# A nanobody on the strands and loops of Der

The surface in question is a patch of beta strands and adjoining loops on the KH-like domain of the GTPase Der from Pelodictyon phaeoclathratiforme. Our binder is a 122-residue nanobody. Every structure and binding outcome here is a computer prediction, and none is measured.

Target sequence: RKISTSVLNKFLEEALSHTHPSTKSGKELKIKYMTQINAAWPVFAFFCNDPLLVQANFRKFLENKLREHFSLEGVPISMRFMQK

Starting nanobody: EVQLVESGGGLVQAGGSLRLFCAASGFSVRYLDTAWLRQAPGKRREWVAMIYEDGSTYYADSVKDRFTISRDNAKNTVSLQMNSLKPEDTAIYFCAALVQDREDPNYFTLHWGQGTQVTVSS

A model of the two together, with the target as the first chain:
């Protein structure tokens, strides 16, 4: 099942509206947009200013939000962070 | 080009163990989310275990605590240790990896091996 890019980016905007992910360097992580890659299990690509700023706690936050919002509990998902 | 080749399948009695290997060429497994999936006769392919790029793992409930996925970056392999095997584990086992598309580097495609047969007799 594929979730449209527009639906995903509406979710992304809402998920990040009250959350400022911390980074080790103090630089602001900016997630510009996301999409789902067509694969045998859900694969989500996040395009951001610097993938190296993504810390484990923020990755887990996004994973939990994705699973909750799209009812993906107990479903394997892959998340990829790419520089844009 | 990317190739994934599974090995280690065979016939084993219930309660026994097998270790499957997925050898990769053309890419390093250290940069890939890699999964084991299986397909029993007449059934849909189902995922079994996942190892993520960062080394974290995730298992289907049916194999949790019995199966262990691991990655050996030096040998460029992913393996699946299968313990306490049951007849219900009988299937063709495939490894699969998310591989960056050569023509569109922002796309990832799922690449599959040919599979290895595991048969668990009662």
């Amino acid at each position: 099942r594929k979730i449209s890019t527009s639906v995903l980016n509406k979710f992304l905007e809402e998920a990040l509206s009250h959350t400022h992910p911390s980074t080790k360097s103090g630089k602001e992580l900016k997630i510009k947009y996301m999409t789902q890659i067509n694969a045998a299990w859900p694969v989500f690509a996040f395009f951001c200013n610097d993938p190296l700023l993504v810390q484990a706690n923020f990755r887990k936050f996004l994973e939990n939000k994705l699973r909750e919002h799209f009812s993906l509990e107990g479903v394997p998902i892959s998340m990829r962070f790419m520089q844009k | 080009e990317v190739q994934l080749v599974e090995s280690g399948g065979g016939l084993v009695q219930a309660g026994g163990s097998l270790r499957l290997f997925c050898a990769a060429s053309g890419f390093s497994v250290r940069y890939l989310d890699t999964a084991w999936l299986r397909q029993a006769p007449g059934k849909r392919r189902e995922w079994v275990a996942m190892i993520y790029e960062d080394g974290s793992t995730y298992y289907a409930d049916s194999v949790k605590d019995r199966f262990t996925i691991s990655r050996d970056n030096a040998k460029n392999t992913v393996s699946l240790q299968m313990n306490s095997l049951k007849p219900e584990d009988t299937a063709i086992y495939f490894c699969a990896a998310l591989v960056q598309d050569r023509e569109d580097p922002n796309y990832f495609t799922l690449h599959w091996g040919q599979g290895t047969q595991v048969t668990v007799s009662s």

Numbering runs sequentially along each chain, without an antibody scheme. Each candidate mutates the parent sequence, meaning the best nanobody so far, and is judged against it. At the outset, the nanobody cannot be placed reliably on the target.

## The binder's CDR loops

Q: Plainly, do L98Y and N106V help or harm predicted binding?

A: Neither, really. These CDR3 mutations add an aromatic ring and exchange an amide for a small hydrophobic group. Placement remains uncertain, so we have no contacts to interpret, and the parent sequence stays.

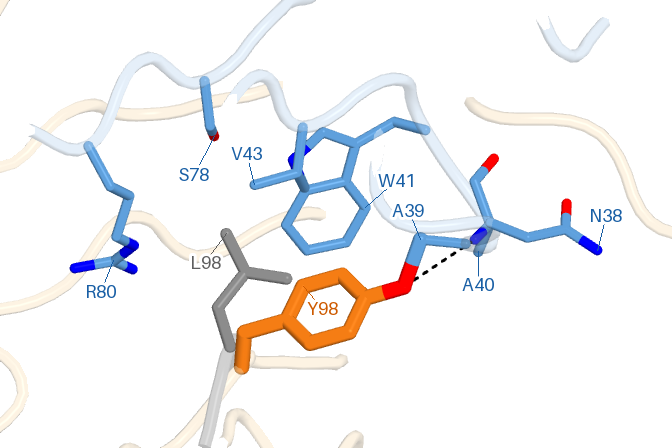
L98Y is shown with the old side chain gray, the new one orange, and target residues including Trp41, Val43 and Arg80 blue. In every panel, a dashed line is a polar contact in that particular model; only those that persist from model to model count as bonds in the text.

Q: Suppose we swap in D33S, Y52M and P105Y. Is that an upgrade?

A: No, a predicted downgrade. CDR1 loses a charge, CDR2 a ring and CDR3 a backbone constraint. Without a dependable complex, we cannot say which matters.

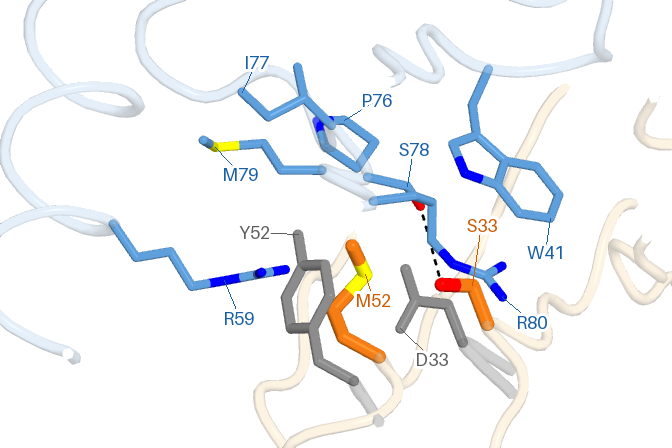
Y52M and D33S appear with target Ile77, Ser78 and Arg80.

Q: What's the verdict on Y58F, D104N and L110I?

A: Favourable: predicted binding improves, and all three enter the parent sequence. A credible complex now emerges. In the binder's CDR2, Phe58 lies against target Gly74, Val75 and Pro76. In its CDR3, Ile110 meets target Ala39 and Trp41, while Asn104 finds no lasting partner. Shedding a hydroxyl may suit the ring's nonpolar surroundings, but no mutation can claim the gain alone.

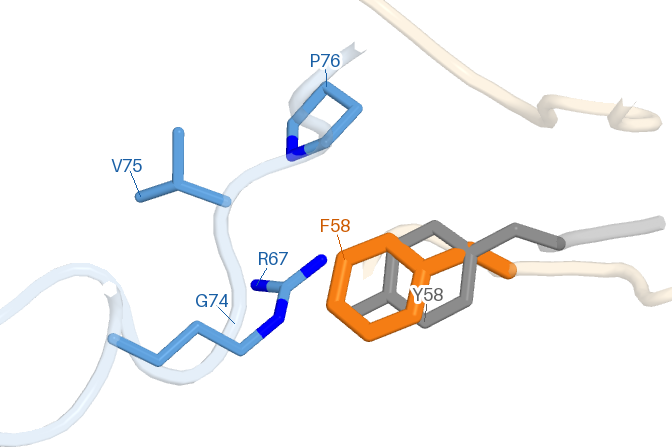
Y58F appears with target Gly74, Val75 and Pro76.

Q: Do Y31D and F108L improve binding?

A: Yes, in the prediction, and both are carried forward. Binder position 31, in CDR1, only grazes target Arg80 before and after. In CDR3, Leu108 keeps the phenylalanine's contacts with target Ile37, Arg80 and Met82. Meanwhile, Leu37 of the binder's framework gains contact with target Trp41. Perhaps the smaller side chain lets the nanobody settle better, or the added negative charge suits the nearby arginine.

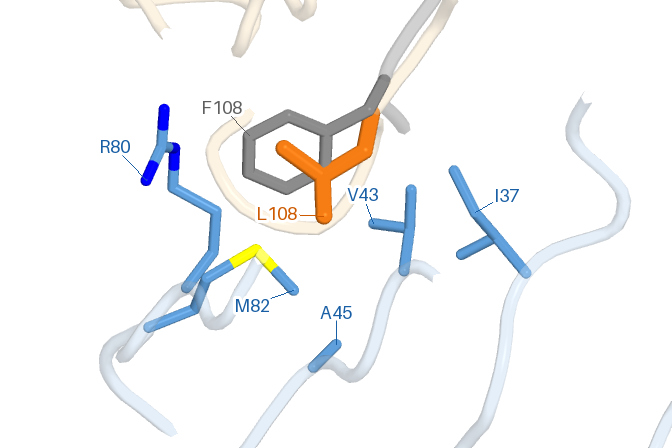
F108L appears with target Ile37, Arg80 and Met82.

## CDR3 and binder position 58

Q: Do F58W and I110E weaken or strengthen binding?

A: They greatly weaken predicted binding. The parent's contacts with the target's Gly74 to Pro76 loop, Ala39 and Trp41 give way to an uncertain placement. A bulkier ring and a new charge could each disturb these nonpolar patches.

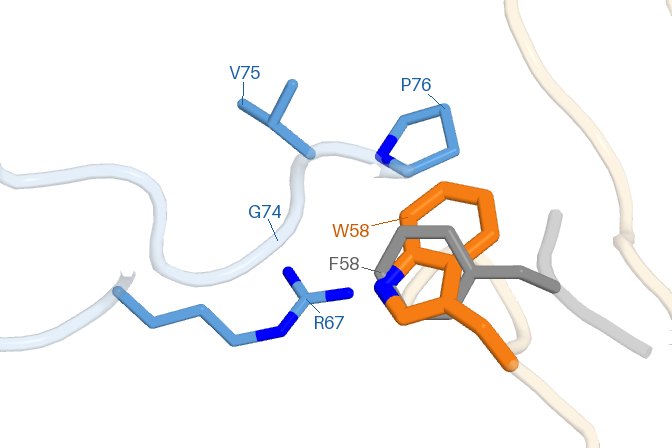
F58W appears with target Arg67, Gly74, Val75 and Pro76.

Q: Is the candidate with Q100R and I110S predicted to bind more strongly?

A: No, it appears to bind more weakly. Binder Gln100 merely brushes target Met82, whereas arginine brings a positive charge near target Arg80, probably causing repulsion. Binder Ser110 keeps target Ala39 and hydrogen-bonds to the backbone of Ala40, but loses Trp41. Binder Leu37 and Ala96 also leave that tryptophan, although Leu98 reaches it, and binder Tyr52 loses its packing against target Ile77.

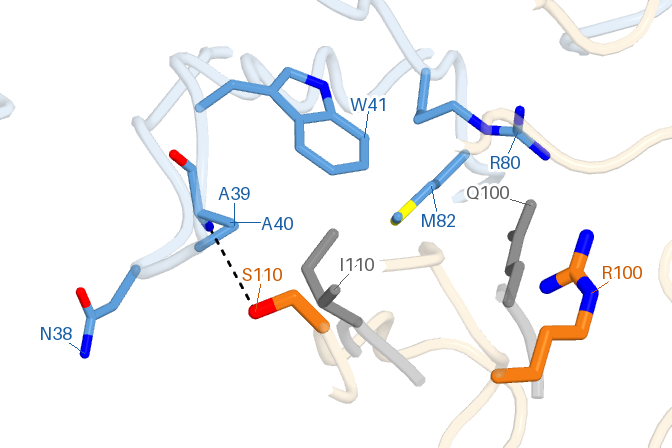
I110S and Q100R appear with target Ala39, Ala40, Trp41 and Arg80.

Q: Do Q100I and N106E help or harm?

A: They harm predicted binding. Binder Ile100 loses the faint contact with target Met82, and binder Glu106 trades asparagine's contact with target Phe47 for a salt bridge to Lys84. Binder Glu53 also pairs with target Arg59, while binder Met50 leaves target Pro76. The new charge pairs apparently fail to repay the lost packing, as can happen when water competes for them.

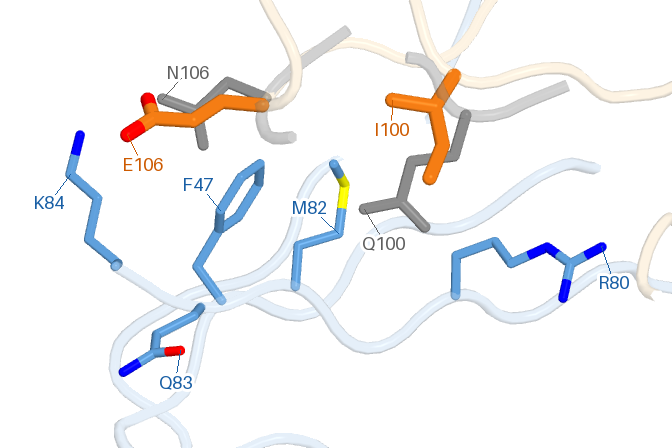
N106E and Q100I appear with target Phe47, Met82 and Lys84.

Q: Suppose we introduce E103R and T109Y. Would that be an upgrade?

A: Yes, a predicted upgrade, and both join the parent sequence. One reverses a charge in CDR3 and the other adds a ring. Neither position touches the target consistently before or after, so the contacts leave this gain unexplained.

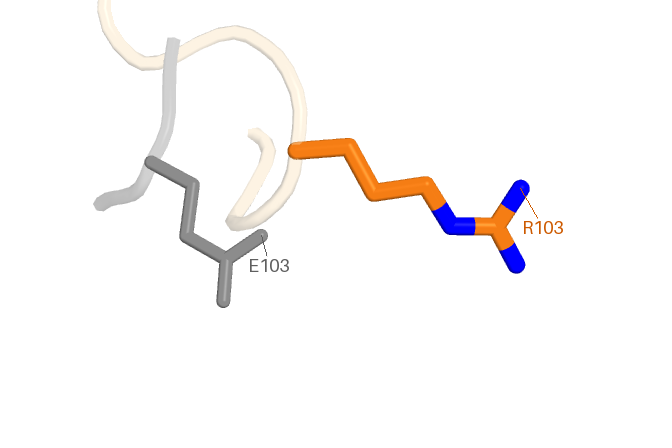
E103R is shown with the old binder laid onto the new pose and no target residue near enough to draw.

Q: What's the verdict on Y107R with I110E?

A: Unfavourable, with weaker predicted binding. Binder position 107 skims target Met82 either way. Binder Glu110 retains target Ala39 and Trp41 and adds Ala40, including a backbone hydrogen bond. Yet binder Asp33 loses its salt bridge to target Arg80, and binder Leu37 loses target Trp41. A charge beside that tryptophan may unsettle the wider interface, though the new arginine could also contribute.

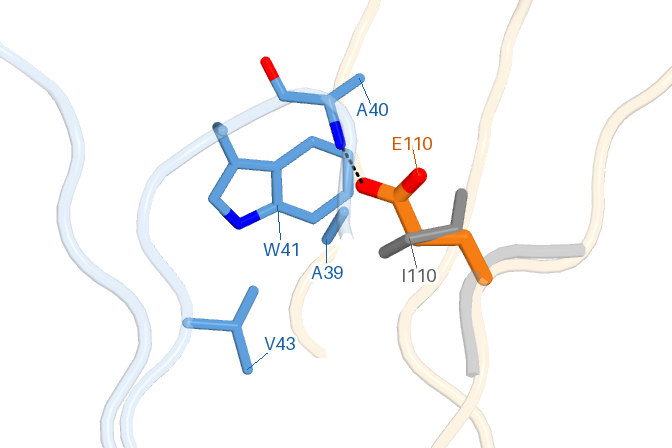
I110E appears with target Ala39, Ala40 and Trp41.

Q: Do F58R and I110A improve binding?

A: No, they make predicted binding far worse. Binder Arg58 gives up the ring's hold on the target's Gly74 to Pro76 loop and sits near target Arg67, another positive charge. Binder Ala110 reaches target Ala39 but no longer Trp41. The binder's Asp33 salt bridge also goes, as does packing by its Met50 and Tyr52 against target Pro76 and Ile77. New contacts from binder Leu98 and Gln100 to target Trp41 and Met82 seem poor compensation.

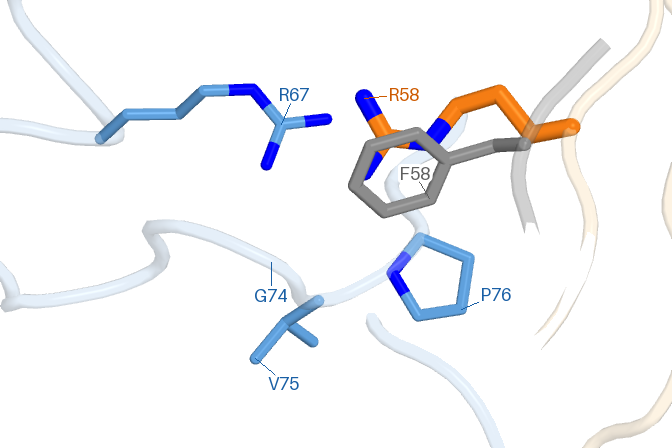
F58R appears with target Arg67, Gly74, Val75 and Pro76.

## Along the target from Pro76 to Met82

Q: Do D33Y and L108M weaken or strengthen binding?

A: They weaken it sharply in the prediction, leaving no reliable complex. In the parent sequence, Asp33 hydrogen-bonds to target Ser78 and pairs with target Arg80, while Leu108 nestles against target Ile37, Arg80 and Met82. Bulky, neutral tyrosine cannot preserve the salt bridge, a likely cost, though the more flexible methionine may also fit poorly.

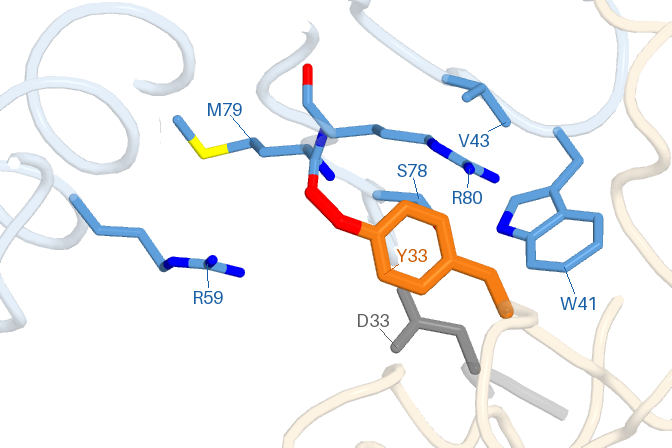
D33Y appears with target Trp41, Ser78 and Arg80.

Q: Is the candidate with M50L and I110K predicted to bind more strongly?

A: No, it appears to bind far more weakly, and its placement becomes uncertain. In the parent sequence, Met50 touches target Trp41 and Pro76, and Ile110 touches target Ala39 and Trp41. Introducing both a branched side chain and a charge around the same tryptophan plausibly spoils its enclosure.

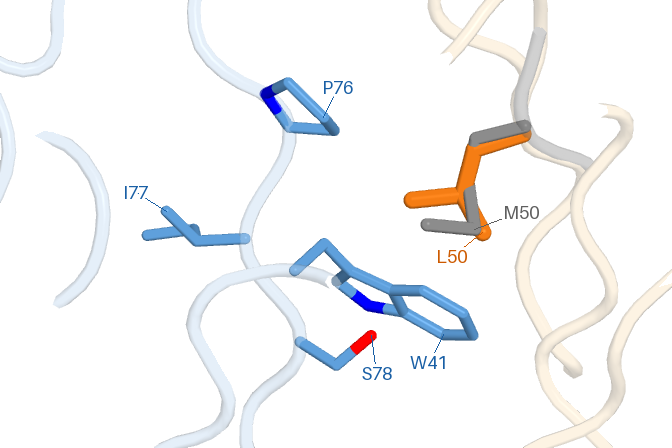
M50L appears with target Trp41 and Pro76.

Q: Do Y52L and Q100E help or harm?

A: They do great harm to predicted binding. Binder Tyr52 rests against target Ile77 and hydrogen-bonds to its backbone, whereas leucine hardly reaches Ile77 or Ser78. Binder Glu100 sits more firmly against target Met82. Elsewhere, binder Phe58 slips off target Gly74 and Val75, target Trp41 exchanges binder Leu37 for Asp33 and Leu98, and binder Ile110 picks up target Asn38. This suggests a shifted interface, possibly for want of the ring.

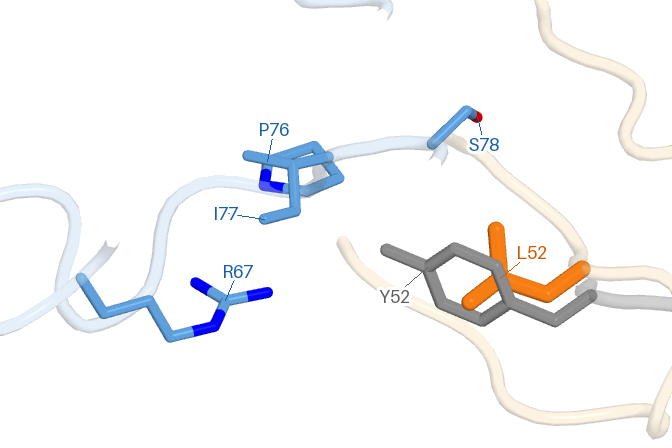
Y52L appears with target Pro76, Ile77 and Ser78.

Q: Suppose Y52L comes with N106L and L108A instead. Is that an upgrade?

A: No, a large predicted downgrade, with no trustworthy placement. In the parent sequence these positions cover target Ile77, Phe47 and the patch around Met82, respectively. Removing the ring and trimming leucine to alanine probably sacrifices too much packing, although we cannot separate the three effects.

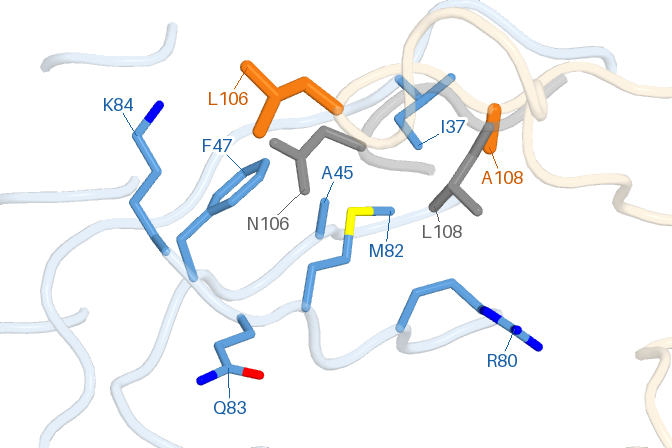
N106L and L108A appear with target Ile37, Phe47, Arg80 and Met82.

Q: What's the verdict on L32A with Y52F?

A: Neutral. Predicted binding is about unchanged, and the parent sequence stays. Binder position 32 grazes target Arg80 either way. Binder Phe52 loses the hydrogen bond but stays against target Ile77, suggesting that the ring matters more than its hydroxyl. Other shifts may offset one another: binder Asp31 gains a backbone hydrogen bond to target Arg80, binder Glu53 and Gln100 settle against target Arg80 and Met82, and binder Leu37 leaves target Trp41.

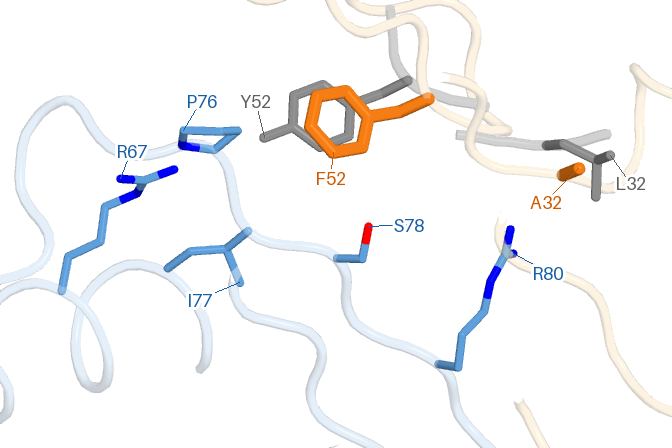
Y52F and L32A appear with target Ile77, Ser78 and Arg80.

## The whole interface

The best design overall: EVQLVESGGGLVQAGGSLRLFCAASGFSVRDLDTAWLRQAPGKRREWVAMIYEDGSTFYADSVKDRFTISRDNAKNTVSLQMNSLKPEDTAIYFCAALVQDRRNPNYLYIHWGQGTQVTVSS

It carries Y31D, Y58F, E103R, D104N, F108L, T109Y and L110I. Its predicted binding is far better than the starting nanobody's, with moderate confidence in the interface.

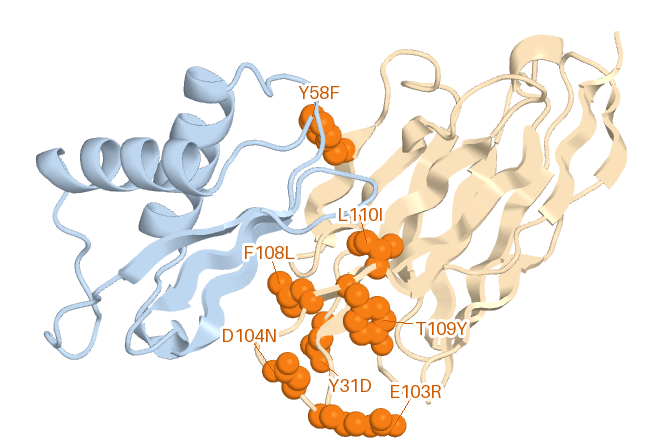
The final complex shows the target in pale blue, the binder in pale orange, and side chains that differ from the start as orange spheres.

So what does this target want? Because the mutations come in groups, preferences at single positions are inferences. The predictions favour a hydrophobic enclosure for target Trp41, built from binder Ala35, Leu37, Met50, Ala96 and Ile110. They also favour aromatic rings in CDR2: phenylalanine at 58 over the target's Gly74 to Pro76 loop, and tyrosine or phenylalanine at 52 against target Ile77.

Around target Arg80, the favoured arrangement combines salt bridges from binder Asp33 and Glu53 with aliphatic packing from binder Leu98 and Leu108. Binder Asn106 covers target Phe47.

The predictions disfavour candidates that put a small or charged residue at binder position 110, remove the ring at 52 or the acid at 33, enlarge the ring at 58, or bring positive charge near target Arg67 or Arg80. They consistently prefer the existing packing to a hydrogen bond at position 110 or a salt bridge at 106 gained at its expense.